Mutations in a minibinder against dihydrodipicolinate synthase

Target, dihydrodipicolinate synthase from Enterobacteriaceae: MLTAFRGIFPPVPTIVDAQGKLDKAGMARMIDHVLENGANGMLILGSGGEFSQFSSQQRKEIAAFCLSHVDGKVPVLVGIACAGTAETIDLGHHAQEHGADGECS

Starting minibinder: MLAEEIKETLKTLDKTERLIITYGRDMKALFSSNSEDSELADLFKKFADKNLGPPTEDGIYTMNIEDVRKVKKFLRKKLKEAQ

Co-folded model of the target and the binder:
């Protein structure tokens, strides 16, 4: 629940390498770019394409990395849209455990 | 006060628009209207209820690039009224 936050969550693209795996250095630079441009929050894994592009495990790894890199500097929403309800719930619990400020489906 | 909140929100919306243009037009921004203390959130909620798609249960609106542009136009008008 976003009880303390008001405003806009810009979408942040997931940066991947040539094999479609998370590019941690590129992802860190993208997050830093968004923060430097005055963002007061961000949405990760919020694209409809990312729902079908990544497995649940990949989404957990991406979410954990991004949340760790932001390190509480701004609120972070994690996209958890999935084909199934159980998977959506599992991703939501994972995001909460890693410090997400909310989830979006 | 309200004018300053609007200015900061417009800066965020400018960045949001650039991100969507640069990285993919299927990307969408979110707006949270869950506000207990924000004049801007209340003002925006009235606009959003009328001009954007329905919010989630948590009061989050999804905005495509056209929606971001509508919100910017609305907020610029409100900024002039607040100054």
């Amino acid at each position: 629940m976003l009880t303390a936050f008001r405003g806009i969550f810009p979408p942040v693209p997931t940066i991947v390498d040539a094999q479609g795996k998370l590019d941690k250095a590129g992802m860190a630079r993208m997050i830093d770019h968004v923060l430097e441009n005055g963002a007061n929050g961000m949405l990760i894994l919020g694209s409809g394409g990312e729902f079908s592009q990544f497995s649940s495990q990949q989404r957990k790894e991406i979410a954990a990395f991004c949340l760790s890199h932001v390190d509480g500097k701004v609120p972070v929403l994690v996209g958890i849209a999935c084909a199934g309800t159980a998977e959506t719930i599992d991703l939501g619990h994972h995001a909460q455990e890693h410090g997400a400020d909310g989830e979006c489906s | 006060m309200l004018a300053e909140e609007i200015k900061e929100t417009l800066k965020t919306l400018d960045k949001t628009e650039r991100l969507i243009i640069t990285y993919g037009r299927d990307m969408k921004a979110l707006f949270s209207s869950n506000s207990e203390d924000s004049e801007l959130a209340d003002l925006f909620k009235k606009f959003a209820d009328k001009n954007l798609g329905p919010p989630t249960e948590d009061g989050i609106y999804t905005m495509n690039i056209e929606d971001v542009r509508k919100v910017k136009k609305f907020l610029r008008k409100k900024l002039k009224e607040a100054q």

All structures and changes in binding below were computed, and none was measured.

Candidate 1. Following K15F, the binder was predicted to bind far more tightly than the starting design. In the binder's first helix, K15 had touched only target N37, whereas the phenylalanine lay against H33, V34 and N37 of a target helix. The ring probably covered this partly nonpolar patch better than a flexible, charged lysine. Elsewhere, binder T9, I20 and S32 gained contacts, and T12 lost target P10. This variant became the baseline.

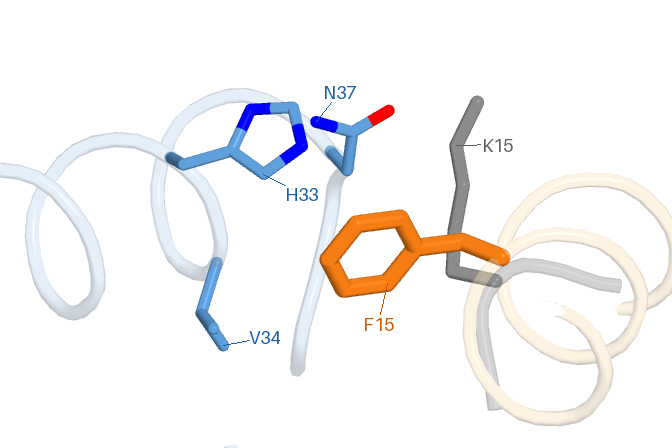
K15F, with the old side chain in gray, the new one in orange and target H33, V34 and N37 in blue. Here and below, any dashes link polar atoms that lie close in one sampled model; the text follows the consensus of the predictions, so the two can differ.

Candidate 2. Modelling A29Y+S35W suggested poorer binding than the baseline. On the binder's first strand, Y29 reached target P11, which alanine had only grazed. In the following loop, W35 rested on target R6 and G7 but lost the serine's hydrogen bond to R6, and binder S32 also lost contact with that arginine. The missing bond may have outweighed the added packing, though neither mutation was tried alone. Both were dropped.

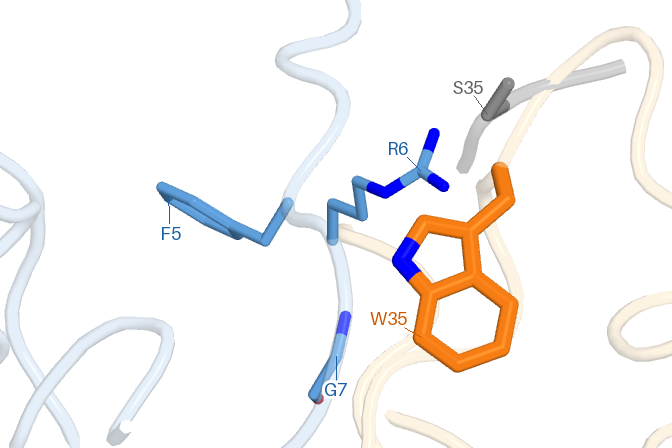
S35W beside target F5, R6 and G7.

Candidate 3. The K28I variant's predicted affinity stayed about level with the baseline. Lysine and isoleucine alike only skimmed target P11 and L43 from this binder loop, so a hydrophobic side chain presumably had little to bury. Binder S32 and I60 lost contact with target R6 and F5, respectively, at no evident cost. K28 stayed.

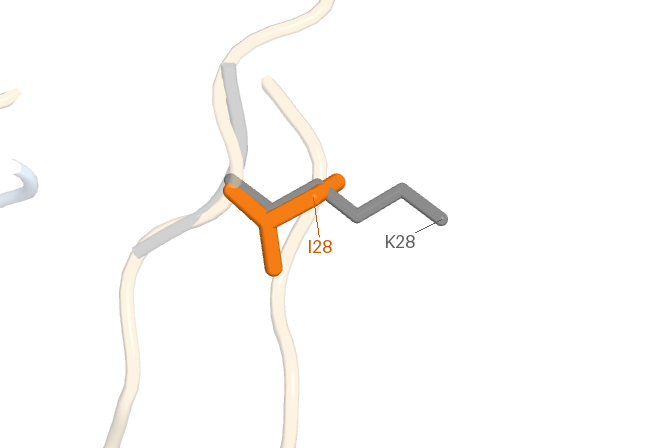
K28I, with no target residue near enough to be drawn.

Candidate 4. Computed binding after L30D+S32M was essentially unchanged. Both binder strand positions kept their backbone hydrogen bonds, 30 to target F9 and 32 to target G7. D30 still touched target L77 but gave up L43 and C104, while M32 exchanged the serine's contacts with target F5 and R6 for packing against F9. The backbone pairing may have held the strand in place, or a gain may have masked a loss. Neither mutation was kept.

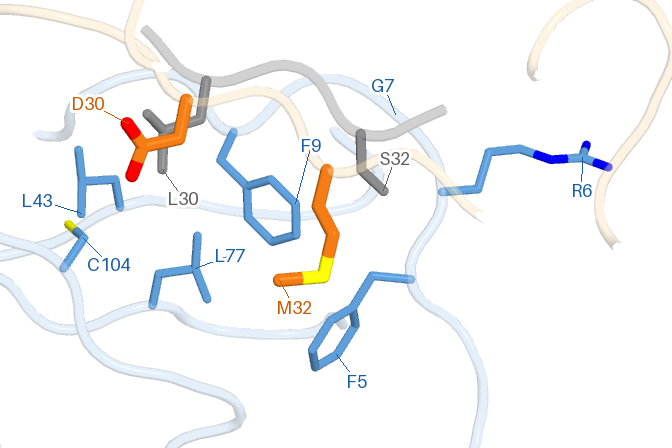
L30D+S32M among target F5, R6, G7, F9, L43, L77 and C104.

Candidate 5. With Y23M+S32Y, the binder was expected to bind less tightly. In its first helix, Y23 had spanned target P13 and M30, whereas methionine lay along P11, V12 and P13 and left M30. Binder Y32 stayed paired with target G7 and against F5, but lost the serine's hydrogen bond to the F5 backbone and its contact with R6. Either mutation could have been responsible, and the baseline stood.

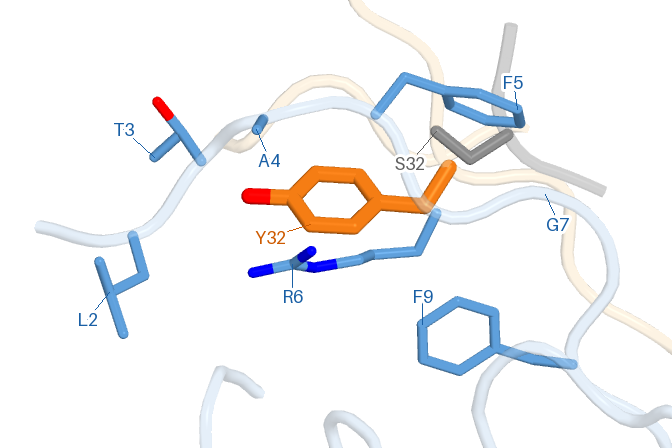
S32Y with target residues including F5, R6, G7 and F9.

Candidate 6. The bottom line on F31L+S32V was improved predicted binding. Binder L31 only brushed target G7 and I8, where phenylalanine had packed. V32 kept the backbone bond to target G7 and met F9, giving up the hydrogen bond to F5. Binder T12 and F44 also reached target G38 and I8, respectively. Valine suits strands, and the smaller leucine may have made room for F44, but the two effects were not separated. Both mutations entered the baseline.

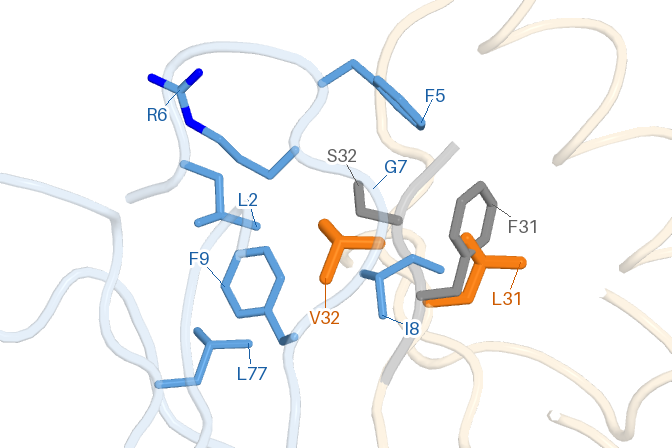
F31L+S32V with target residues including F5, G7, I8 and F9.

Candidate 7. Following M27I+L30W, the binder was predicted to hold the target less tightly. In the binder loop, I27 retained target P11 but lost P13. W30 kept its backbone bond to target F9 and touched L43 and C104, yet no longer packed against F9 or L77, and binder F44 left target I8. Tryptophan may have been too bulky against the target's strands, or isoleucine too short in reach. The pair was dropped.

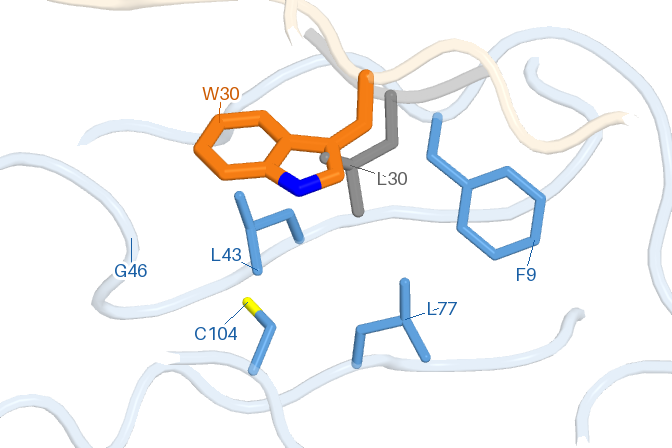
L30W near target F9, L43, G46, L77 and C104.

Candidate 8. Modelling F15L+T16F pointed to far poorer binding. Binder L15 still met target V34 and N37 but not H33. Next to it, F16 spread over target I8, P10 and P11, where threonine had touched only P10, and binder T12 lost target G38. Removing the ring at 15 plausibly hurt, in line with candidate 1, although a bulky residue at 16 could also have shifted the helix. The baseline kept F15 and T16.

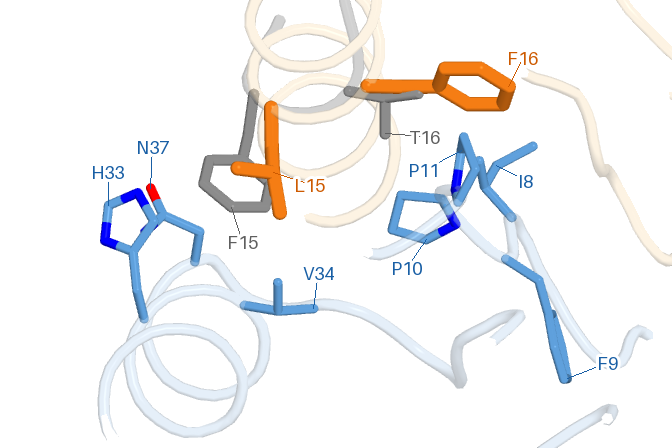
F15L+T16F with target I8 through P11, H33, V34 and N37.

Candidate 9. The T12L+M27F variant's predicted affinity rose above the baseline. Binder L12 gave up the threonine's hydrogen bond to the target G38 backbone, but kept I8 and G38 and added A39. F27 retained target P11 and P13 and extended to S47 and E50, while neighboring binder D26 gained a hydrogen bond to the target G49 backbone. Broader packing near both ends of the helix's contact surface likely helped, though neither mutation could be credited alone. Both were carried forward.

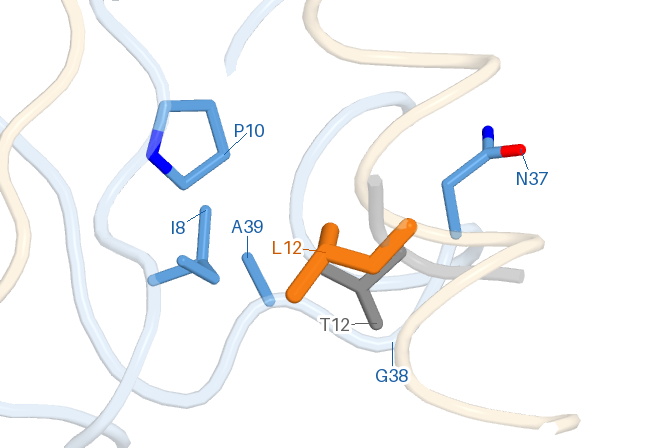
T12L beside target I8, P10, N37, G38 and A39.

Candidate 10. Computed binding after L31N was reduced. On the binder strand, asparagine actually sat against target I8, which leucine had only grazed, so the contacts alone did not explain the result. A polar amide next to that nonpolar side chain may have shed water without finding a hydrogen bond partner, and asparagine is also a poor strand former. L31 stayed.

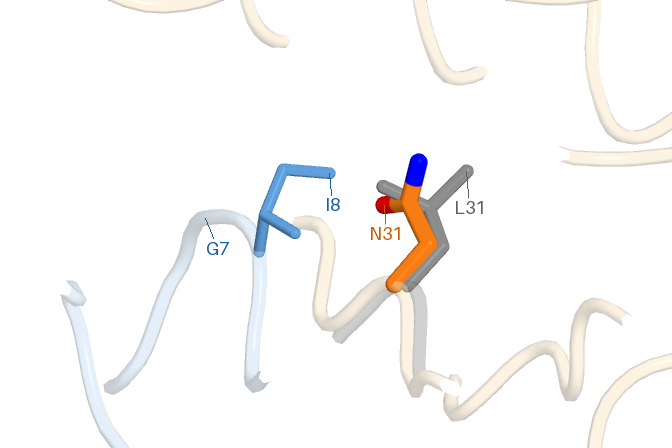
L31N next to target G7 and I8.

Candidate 11. With F27Y+N34M, the binder was expected to bind about as tightly as the baseline. Y27 preserved the ring's contacts with target P11, P13, S47 and E50 and added a hydrogen bond to E50. Binder M34 traded a hydrogen bond to the target A4 backbone for contact with R6. The changes may have cancelled, or each may have mattered little, since surface hydrogen bonds compete with water. Neither was adopted.

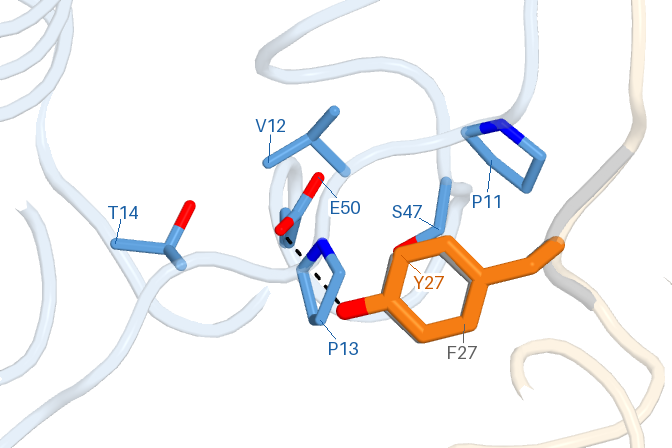
F27Y with target P11 through T14, S47 and E50.

Candidate 12. For I20R+S38T, the prediction came down to poorer binding. I20 in the binder's first helix had rested on target P11, while arginine found no lasting partner. Loop position 38 remained peripheral, grazing target R6 instead of F5. Nearby contacts rearranged: binder L19, T22 and Y23 gained proline contacts, but Y23 lost target M30, F27 lost target P13 and D26 lost its bond to target G49. That made the arginine the likelier cause, without isolating it. Both were dropped.

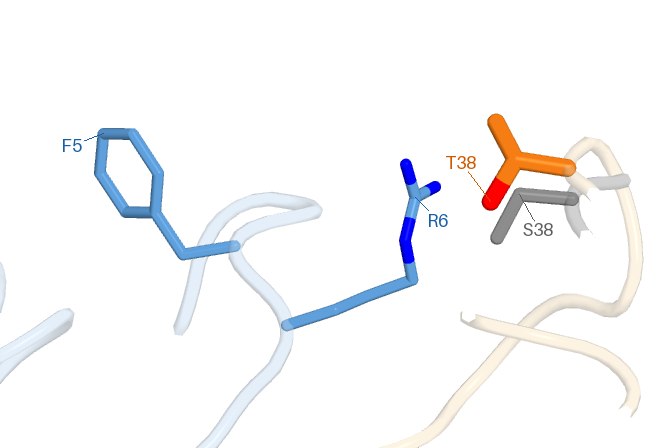
S38T near target F5 and R6.

Candidate 13. Following T16V+N34S, the binder was predicted to bind about as well as the baseline. V16, nearly the same shape as threonine, touched target P10 as before, suggesting that the hydroxyl was dispensable. Binder S34 lost the hydrogen bond to the target A4 backbone and met F5 instead. As in candidate 11, that bond disappeared without a net penalty. The baseline was retained.

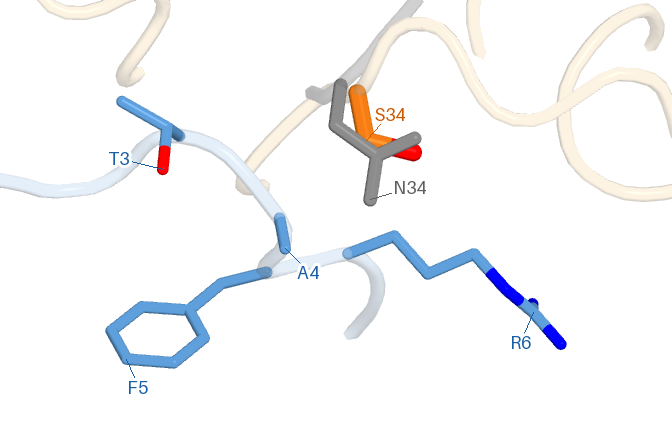
N34S alongside target T3, A4, F5 and R6.

Candidate 14. Modelling A41G+F44Y suggested roughly unchanged binding. In the binder's second helix, G41 lost the alanine's contact with target F5, and the ring at 44 went from target F5 and I8 to G7 and I8. Both positions thus let go of F5, hinting that those contacts contributed little. Neither mutation was carried forward.

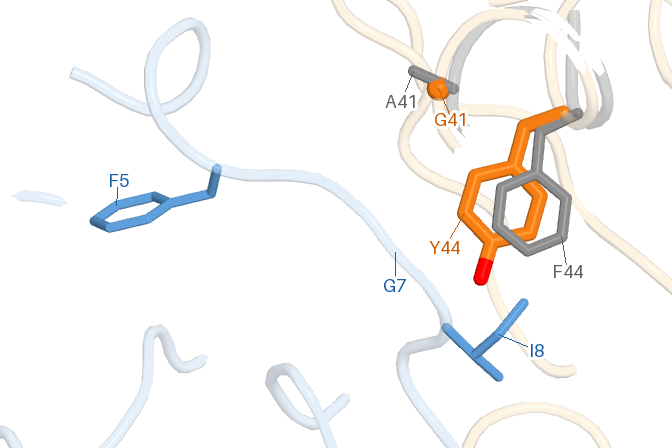
A41G+F44Y with target F5, G7 and I8.

Candidate 15. The L12V variant's computed affinity remained close to the baseline. Valine reached the same target residues as leucine: I8, G38 and A39. Binder T9 gained target I8 as F44 lost it, and binder F15 picked up target P10. A smaller aliphatic side chain apparently sufficed here, but with no advantage to it, L12 stayed.

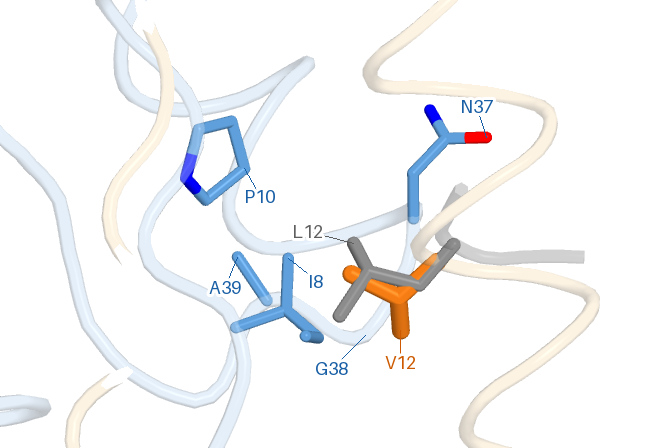
L12V beside target I8, P10, N37, G38 and A39.

Candidate 16. Predicted binding after L12V+L30Y was reduced. V12 kept the leucine's contacts, and binder Y30 kept the backbone bond to target F9 and the packing against L43, L77 and C104. Binder D26 even gained a hydrogen bond to target S47. Since L12V alone had been neutral, L30Y was the probable cause. The contacts did not show why, but crowding by a large ring would fit both the poorer tryptophan variant and the tolerated aspartate one. The pair was dropped.

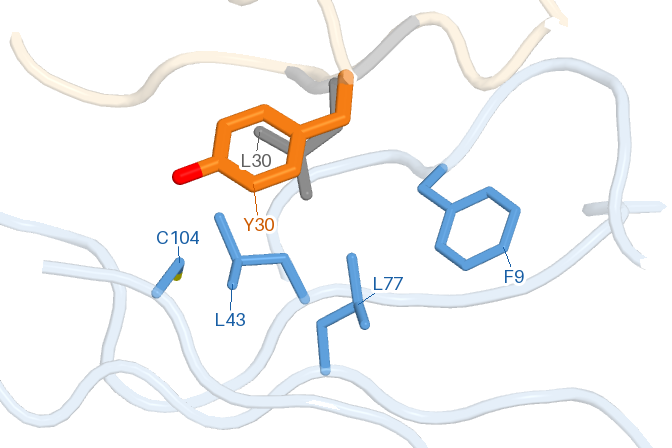
L30Y with target F9, L43, L77 and C104.

The top-ranked variant was candidate 9, which carried T12L+K15F+M27F+F31L+S32V. It had a confidently modelled interface and was predicted to bind far better than the start.

Final sequence: MLAEEIKETLKLLDFTERLIITYGRDFKALLVSNSEDSELADLFKKFADKNLGPPTEDGIYTMNIEDVRKVKKFLRKKLKEAQ

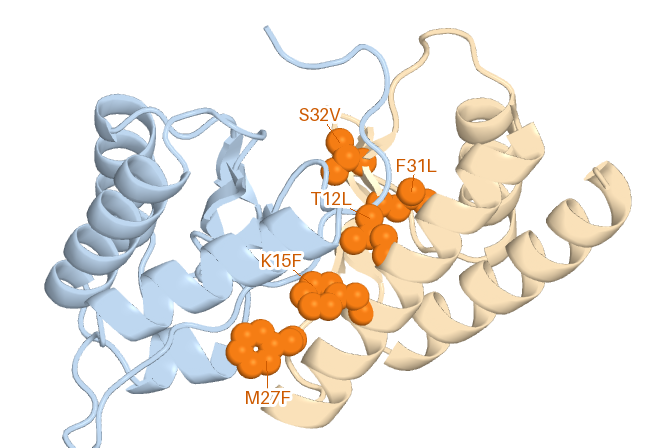
The whole final complex, with the target in pale blue, the binder in pale orange and the side chains that differ from the start as orange spheres.

For this target, the predictions favor mostly nonpolar coverage of its I8 to P13 loop and the nearby helix. The clearest preference is phenylalanine at binder 15, against target H33, V34 and N37. Along the same binder helix, the best variants had leucine or valine at 12, a compact threonine or valine at 16, isoleucine at 20 on target P11, and tyrosine at 23 across target P13 and M30. An aromatic ring at binder 27 extended the interface to target S47 and E50. Most of these preferences rest on paired mutations and are less certain.

The predictions also favor a binder strand paired by backbone hydrogen bonds to target G7 and F9, with moderately sized aliphatic side chains: L30, L31 and V32. They argue against large rings at binder 30 and asparagine at 31 and, more tentatively, against arginine at 20, tryptophan at 35, or moving the ring from 15 to 16. Extra contacts or hydrogen bonds alone were no guarantee of better predicted binding.